# Fitting an antibody to a RelE/ParE family toxin

How does an antibody grip a surface where greasy side chains, charges and exposed backbone lie side by side? Nonpolar groups favor burial, while polar groups need new partners to repay the water they lose. This is the problem posed by our target, a type II toxin-antitoxin system RelE/ParE family toxin from Flavobacteriaceae. All structures and binding outcomes here are computed estimates, and none has been measured.

Target sequence: MSFLMKFSNESKLDLIEANTYYLAVSQELSAKFKLDVSETIDRITMNPEHFLKRYRHIKIVFTKVFPFGVHYLVEGDTVFIQRIMHQKRLYQ

Starting antibody Fv: VH: QVQLQESGPGLVKPSQTLSLTCSFSGFSFSTLWAAIGWIRQPSGKGLEWLAHINFDDDKNYNPSLKSRLTISKDTSKNQVSLKITSVTAADTAVYFCARELFWRDAFDSWGQGTLVTVSS VL: DIQMTQSTSSLSASVGDRVTITCRASQSISPALNWYQQKPGKAVKLLIYWASRLYSGVPSRFSGSGSGTDYTLTISSLQQEDFATYFCQQRFSGPPTFGQGTKLEIK

Modelled complex:
């Protein structure tokens, strides 16, 4: 498994905003949120092959504990993380 | 392939400034959301984190050493530099640079280290 | 600063053994605990992050567990290349801090 990973500027801002919210509650909640996102990204990079026929389509994988969707696409050997959005804000 | 390589003077006299450079390849700050940090290890001792610098130029220093440390980056050269002022024998160590990934909060790629000896 | 303690500084074992290395934090750090492997003259390698996540390319015989203040690294069947020094490291708050290391030696 050797997929490269890249983050859009928007996805970096998404993570900063969400982490800032959870950090204001506690450091433990912030750490749990980051773990959940990290595990979700790892699942994506381990099995992006589901993307072959929908290579130009964005896929969404949800975090297990927190209410966030990770939006990505795959081109060649690279996973491009496009957004990391709270479920209530997916269409805003 | 991600690679990091430290370079330094090898030998530095007490009271001088130690300058270290980390050269890296195989990734870019702008797309990976990473930091480069410096960690040192005195002979036969544990690892001590010194500083790191993020892609957006945010810098953090070990509080016990902060007054002596300066970290900077040159993104056009893929280099990160660390200066340690007023060195003593206690600064003799192997110095490592390493990449830290924000979403993992772990140093996932390290250089091989460079030995710096402070001796009169 | 959060102190990380590895109570065992050196451990002797044979190829094929199951080995457990422990790490204790001075306060709860869940789940922000990493494990590293160091061999002389070589780059340090990340083994485990977030207490139990296996880093890409690390053999599956390595595993991490624990929560709160107490964490373990386990090597299920020790190989010749596993003789090294192992460090835990917290990334929960303040400056990142490392345990003193546990040197795993051939018996």
């Amino acid at each position: 498994m050797s997929f490269l990973m890249k983050f859009s500027n928007e996805s970096k801002l998404d993570l900063i905003e969400a982490n800032t919210y959870y950090l204001a509650v506690s450091q433990e909640l912030s750490a749990k949120f980051k773990l959940d996102v990290s595990e979700t990204i790892d699942r994506i990079t381990m099995n992006p092959e589901h993307f072959l026929k929908r290579y130009r389509h964005i896929k969404i994988v949800f975090t297990k504990v927190f209410p966030f969707g990770v939006h990505y696409l795959v081109e060649g050997d690279t996973v491009f993380i496009q957004r990391i959005m709270h479920q209530k804000r997916l269409y805003q | 392939q991600v690679q990091l390589q430290e370079s330094g003077p090898g030998l530095v006299k007490p009271s001088q400034t130690l300058s270290l450079t980390c050269s890296f390849s195989g990734f870019s700050f702008s797309t990976l959301w990473a930091a480069i940090g410096w960690i040192r290890q005195p002979s036969g001792k544990g690892l001590e984190w010194l500083a790191h610098i993020n892609f957006d130029d945010d810098k953090n220093y070990n509080p016990s050493l902060k007054s002596r440390l300066t970290i900077s980056k040159d993104t056009s050269k893929n280099q990160v530099s660390l200066k340690i002022t007023s060195v003593t024998a206690a600064d003799t160590a192997v110095y490592f640079c390493a990449r830290e990934l924000f979403w993992r909060d772990a140093f996932d790629s390290w250089g091989q280290g460079t030995l710096v000896t402070v001796s009169s | 600063d959060i102190q990380m303690t590895q109570s065992t500084s050196s451990l002797s074992a044979s190829v094929g053994d199951r080995v457990t290395i422990t790490c204790r934090a001075s306060q709860s750090i869940s789940p922000a605990l990493n494990w590293y492997q160091q061999k002389p003259g070589k780059a340090v390698k990340l083994l485990i992050y977030w207490a139990s996540r296996l880093y890409s390319g690390v053999p599956s015989r390595f595993s991490g567990s624990g929560s709160g203040t107490d964490y373990t690294l386990t090597i299920s069947s020790l190989q010749q290349e596993d003789f090294a020094t192992y460090f835990c490291q917290q990334r929960f708050s303040g400056p990142p801090t490392f345990g003193q290391g546990t040197k795993l030696e051939i018996k």

Binder residues carry H: or L: for the heavy or light chain, and target residues have no prefix. Numbering is sequential along each chain.

The site combines a strand, L4 to F7, with helical surfaces. At the start, CDR-H1 lies against the strand and the helix bearing K12, L15 and I16, while CDR-H3 reaches F7, S38 and I41. The light chain covers the helical stretch from Q27 to D42. Each design is built on, and compared with, the best so far, called the incumbent.

## Design 1: H:W103R

For H:W103R, the predicted binding verdict is strongly unfavorable. This CDR-H3 tryptophan rests against M5, F7, S38 and I41, with a backbone hydrogen bond to S38. With arginine, the complex cannot be modelled reliably. A plausible reason is that a charged group is a poor substitute for a broad ring among mostly nonpolar neighbors.

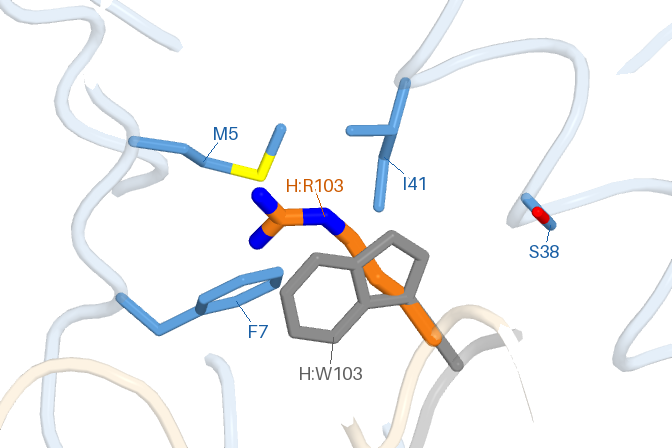
H:W103R is overlaid on the earlier pose near M5, F7, S38 and I41, with the old side chain gray, the new one orange and target residues blue. Throughout, dashed lines are the polar contacts of just the one model drawn; the text counts only contacts that most of the models share.

## Design 2: H:L32S + H:F102W

Relative to the incumbent, H:L32S + H:F102W is predicted to bind better. In CDR-H1, leucine and serine alike only graze M5 and F7. In CDR-H3, phenylalanine has no steady partner, whereas tryptophan reaches L15, N19 and K34. The added packing may explain the gain, although neither mutation is tested alone. Both carry forward.

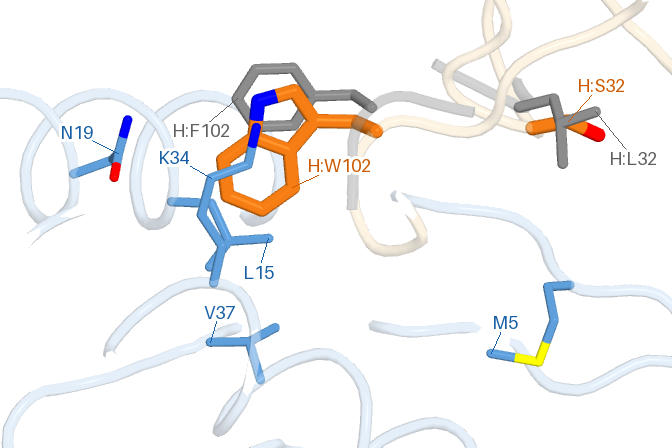
H:L32S + H:F102W is shown with M5, L15, N19, K34 and V37.

## Design 3: H:D105F

With H:D105F in place, the binder is predicted to fall far short of the incumbent. The CDR-H3 aspartate forms a salt bridge with K34, and the variant has no trustworthy placement on the target. Phenylalanine probably costs that charge pairing, and its bulk may add to the damage.

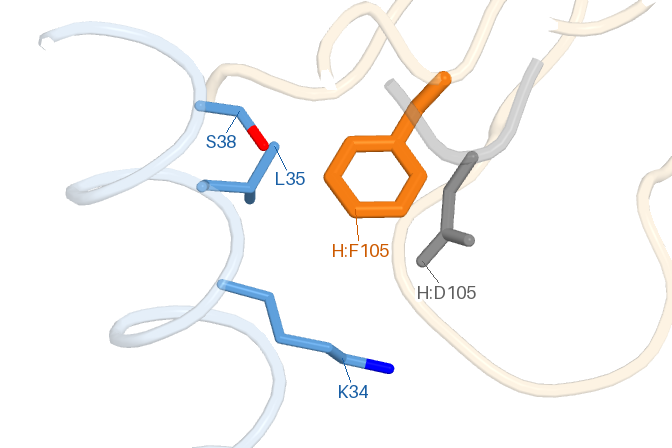
H:D105F is shown with K34, L35 and S38.

## Design 4: H:S32Y + L:R53K

The binder bearing H:S32Y + L:R53K is expected to engage the target about as tightly as the incumbent. Tyrosine skims more of the strand than serine without settling against it. In CDR-L2, lysine keeps arginine's packing and salt bridge with E39 but loses the bridge to D42. A positive charge beside E39 may be enough. Neither mutation is kept.

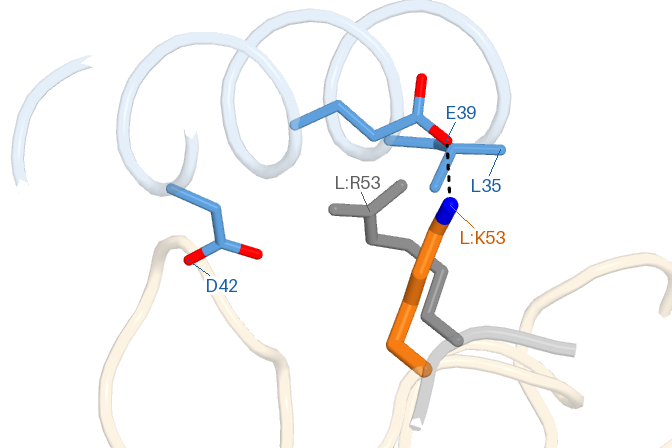
L:R53K is shown with L35, E39 and D42.

## Design 5: H:W33P

Per the model, H:W33P probably enhances recognition of the target. Proline retains this CDR-H1 position's contacts with F7, K12 and L15 but gives up I16. CDR-H2 residues H:F55 and H:D56 now meet I16, and H:F29 gains a backbone hydrogen bond to K12. The compact, rigid proline may shape the loop so that its neighbors sit closer. This design becomes the incumbent.

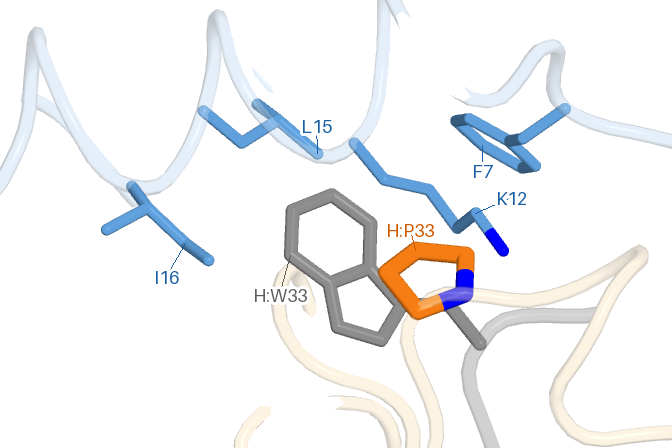
H:W33P is shown with F7, K12, L15 and I16.

## Design 6: H:P33V + H:F55L

In short, the prediction for H:P33V + H:F55L is much worse binding. Valine keeps F7 and K12 but loses L15. Leucine only brushes K12, where phenylalanine lay against both K12 and I16, and H:D56 also loses I16. Coverage of this helix thins, but the pair alone cannot tell us which mutation is responsible.

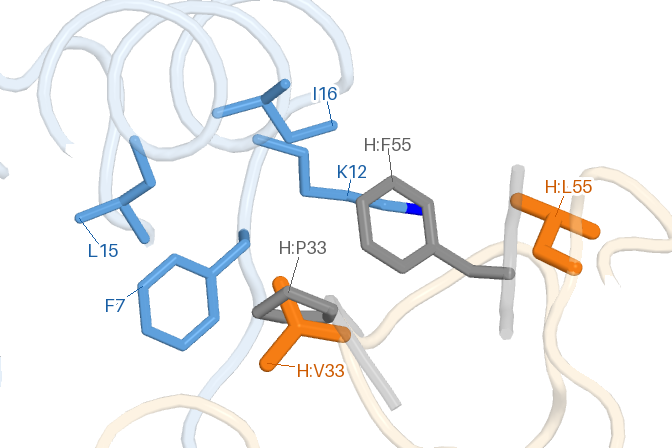
H:P33V + H:F55L is shown with F7, K12, L15 and I16.

## Design 7: L:S30L + L:F92Y

For L:S30L + L:F92Y, the computed binding verdict is neutral. In CDR-L1, leucine meets E28, replacing serine's faint contact with A31. In CDR-L3, tyrosine keeps Q27 and A31 and adds a backbone hydrogen bond to Q27, but loses E28. Contact seems to be redistributed with little net benefit, and the incumbent stays.

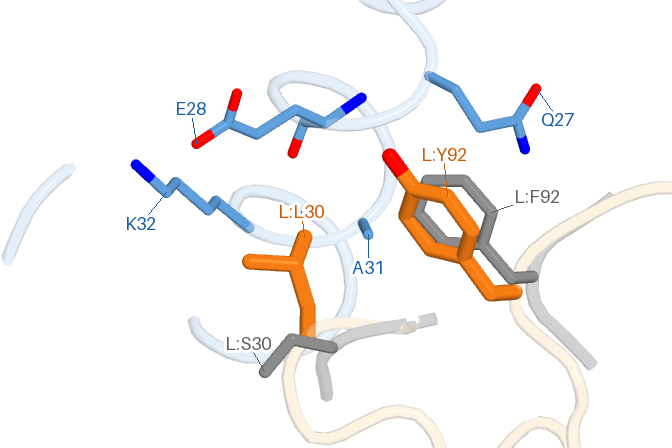
L:S30L + L:F92Y is shown with Q27, E28, A31 and K32.

## Design 8: H:F55L

Relative to the incumbent, H:F55L is predicted to bind far worse. Leucine still lies against K12, but both it and H:D56 lose I16. The flat phenyl ring apparently spans K12 and I16 in a way that a shorter, branched hydrophobe cannot. This mutation could account for the loss in design 6, leaving the effect of H:P33V unresolved.

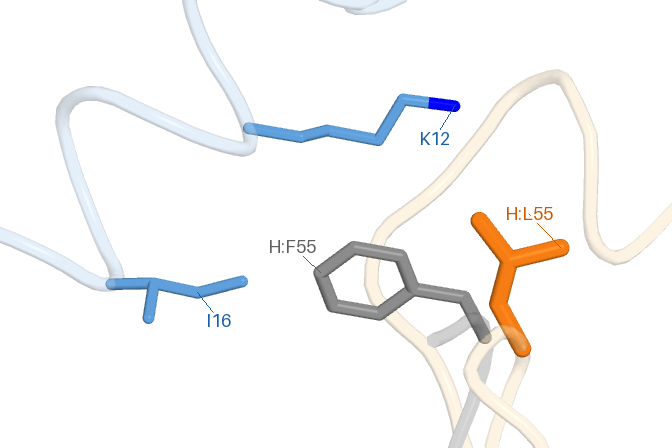
H:F55L is shown with K12 and I16.

## Design 9: H:W103F

With H:W103F in place, the binder roughly matches the incumbent in the model. Phenylalanine keeps F7, S38 and I41 and adds V37, while the backbone hydrogen bond to S38 disappears. Set beside the arginine result, this suggests that aromatic packing matters more than the particular ring. The incumbent keeps its tryptophan.

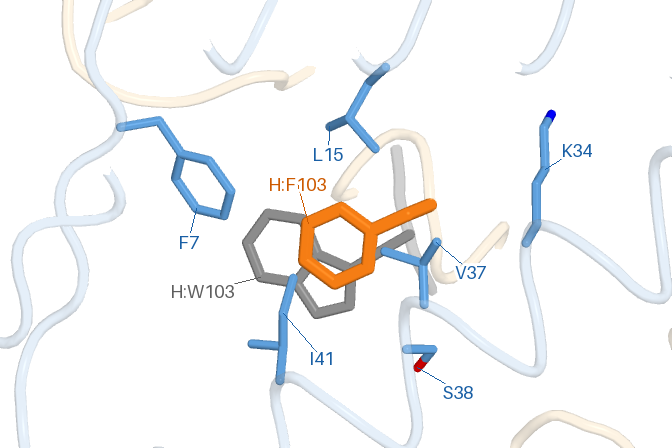
H:W103F is shown with F7, L15, K34, V37, S38 and I41.

## Design 10: L:P31V

The binder bearing L:P31V is predicted to engage the target more tightly than the incumbent. Yet this CDR-L1 valine makes less contact with L35 than proline does. Nearby, L:W50 gains contact with A31. The direct contacts do not explain the improvement, though removing proline's constraint may let neighboring loops settle differently. The mutation carries forward.

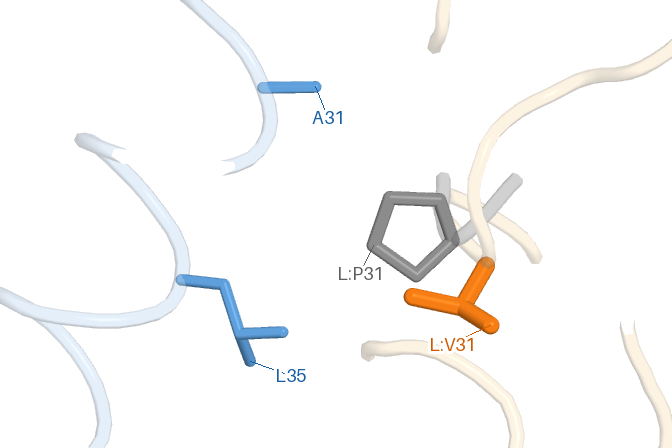
L:P31V is shown with A31 and L35.

## Design 11: L:Y49K + L:R53Y

Per the model, L:Y49K + L:R53Y probably impairs recognition severely. In the incumbent, framework residue L:Y49 hydrogen-bonds to D42, and L:R53 forms salt bridges with E39 and D42. The variant yields no dependable bound structure. The pair still supplies a tyrosine and a positive charge, so their exact placement likely matters to this acidic patch.

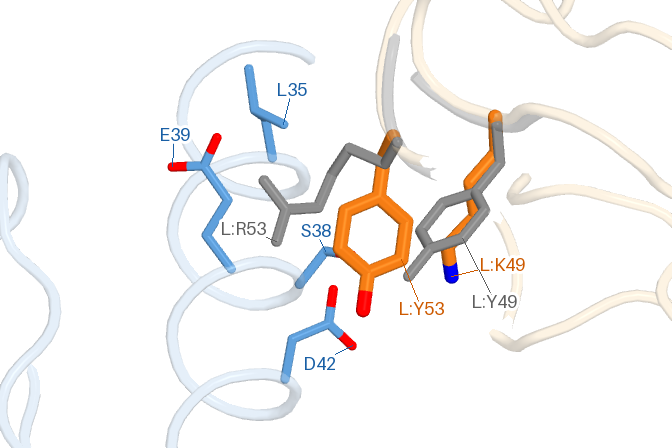
L:Y49K + L:R53Y is overlaid on the earlier pose near L35, S38, E39 and D42.

## Design 12: H:S32E + L:F92T

In short, H:S32E + L:F92T is expected to bind much worse. H:S32 has only marginal contact with M5 and K12, whereas L:F92 covers Q27, E28 and A31. The model cannot place the variant with confidence. Losing the ring is a plausible cause, but so is bringing a charge into CDR-H1.

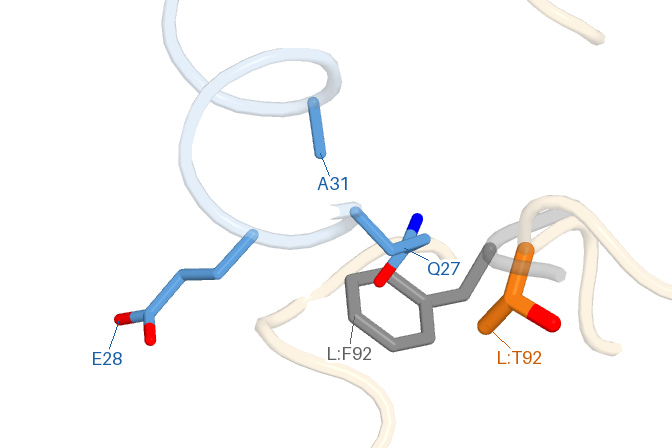
L:F92T is shown with Q27, E28 and A31.

## Design 13: H:T31W + H:W102F

For H:T31W + H:W102F, the predicted binding verdict is favorable. H:W31 preserves threonine's contact with K6 and its backbone-to-backbone hydrogen bond with F7, and extends to L4. H:F102 holds L15 and N19 but releases F33 and K34, while H:W103 gains V37 and H:D105 settles against K34.

The restored phenylalanine thus has partners it lacked at the start, a reminder that contacts depend on context. Wider strand coverage or a better seated CDR-H3 could explain the gain. Both mutations carry forward.

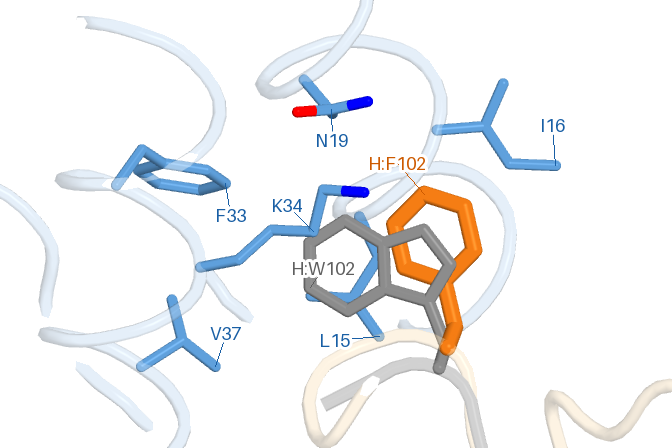
H:W102F is shown with L15, I16, N19, F33, K34 and V37.

## Design 14: H:S30E + H:W31D

Relative to the incumbent, H:S30E + H:W31D is predicted to bind about the same. The backbone hydrogen bonds to K12 and F7 survive, as does contact with K6, but L4 is lost. Either that contact is worth little, or the new negative charges near K6 and K12 compensate. This cautions against crediting design 13 to H:W31 alone. The incumbent stays.

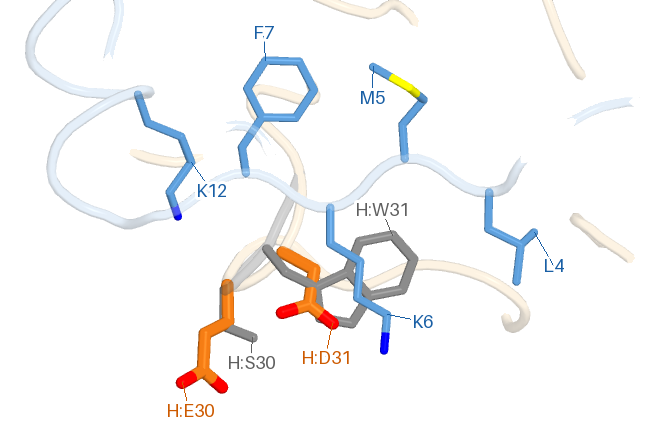
H:S30E + H:W31D is shown with L4, M5, K6, F7 and K12.

## Design 15: H:F102Y

With H:F102Y in place, the binder is computed to be about level with the incumbent. Tyrosine keeps L15 and N19, reaches I16 and adds a hydrogen bond to N19. That bond may only repay the cost of taking polar groups out of water. Phenylalanine is retained.

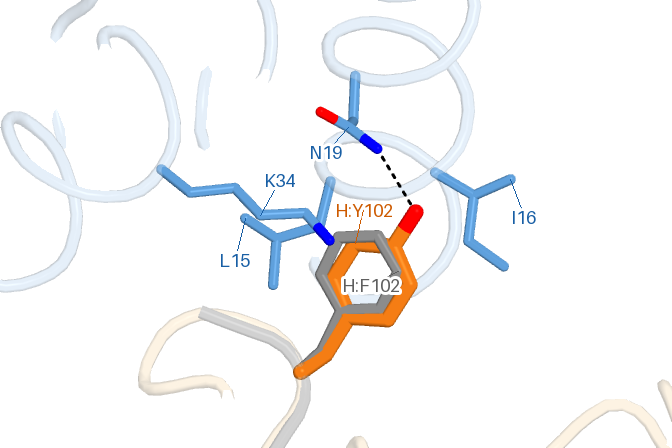
H:F102Y is shown with L15, I16, N19 and K34.

## Design 16: H:F29G + L:F92K

The binder bearing H:F29G + L:F92K is predicted to engage the target far less tightly than the incumbent. H:F29 normally makes a backbone hydrogen bond to K12, and L:F92 lies across Q27, E28 and A31. No reliable complex emerges for the variant. Glycine may loosen CDR-H1, and lysine may fail to replace the ring's flat surface, but the effects cannot be separated.

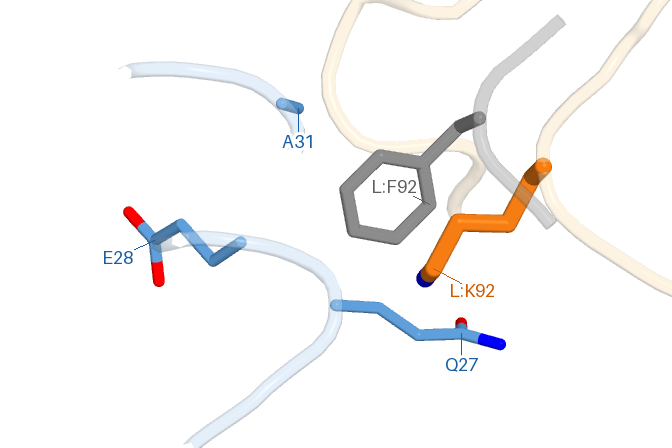
L:F92K is shown with Q27, E28 and A31.

## The resulting antibody

Design 13 is the best overall, with a confidently modelled interface and far better predicted binding than the start. Its net mutations are H:T31W + H:L32S + H:W33P + L:P31V.

Final sequence: VH: QVQLQESGPGLVKPSQTLSLTCSFSGFSFSWSPAAIGWIRQPSGKGLEWLAHINFDDDKNYNPSLKSRLTISKDTSKNQVSLKITSVTAADTAVYFCARELFWRDAFDSWGQGTLVTVSS VL: DIQMTQSTSSLSASVGDRVTITCRASQSISVALNWYQQKPGKAVKLLIYWASRLYSGVPSRFSGSGSGTDYTLTISSLQQEDFATYFCQQRFSGPPTFGQGTKLEIK

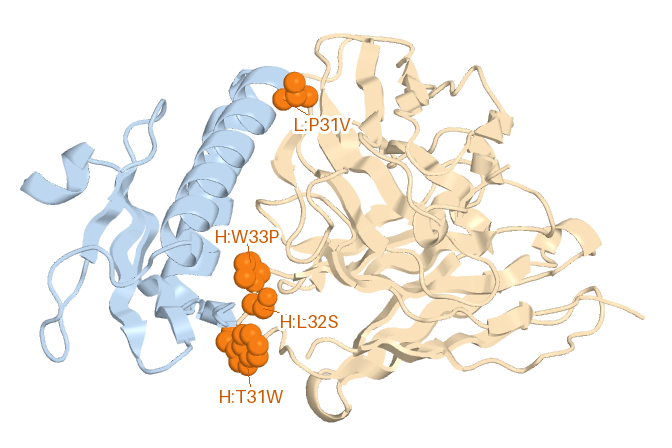
The whole final complex is shown with the target pale blue, the binder pale orange and side chains that differ from the start as orange spheres.

## What this target wants from a binder

The predictions favor aromatic rings on the nonpolar patches: tryptophan or phenylalanine at H:103 against F7, V37 and I41, phenylalanine at H:55 across K12 and I16, and an aromatic at H:102 beside L15 and N19. Phenylalanine or tyrosine also seems preferred at L:92, although that evidence comes entirely from paired mutations.

Around these rings, they favor well-placed polar partners: aspartate at H:105 for K34, arginine or lysine at L:53 for E39, and tyrosine at L:49 for D42. CDR-H1 contributes backbone hydrogen bonds to F7 and K12, with some side-chain freedom at H:30 and H:31. Proline at H:33 and valine at L:31 appear to help through their neighbors.

The clearest things to avoid are arginine at H:103, leucine at H:55 and phenylalanine at H:105. The predictions also argue against exchanging the roles of L:49 and L:53 and, less certainly, against glycine at H:29, glutamate at H:32 or removing the ring at L:92.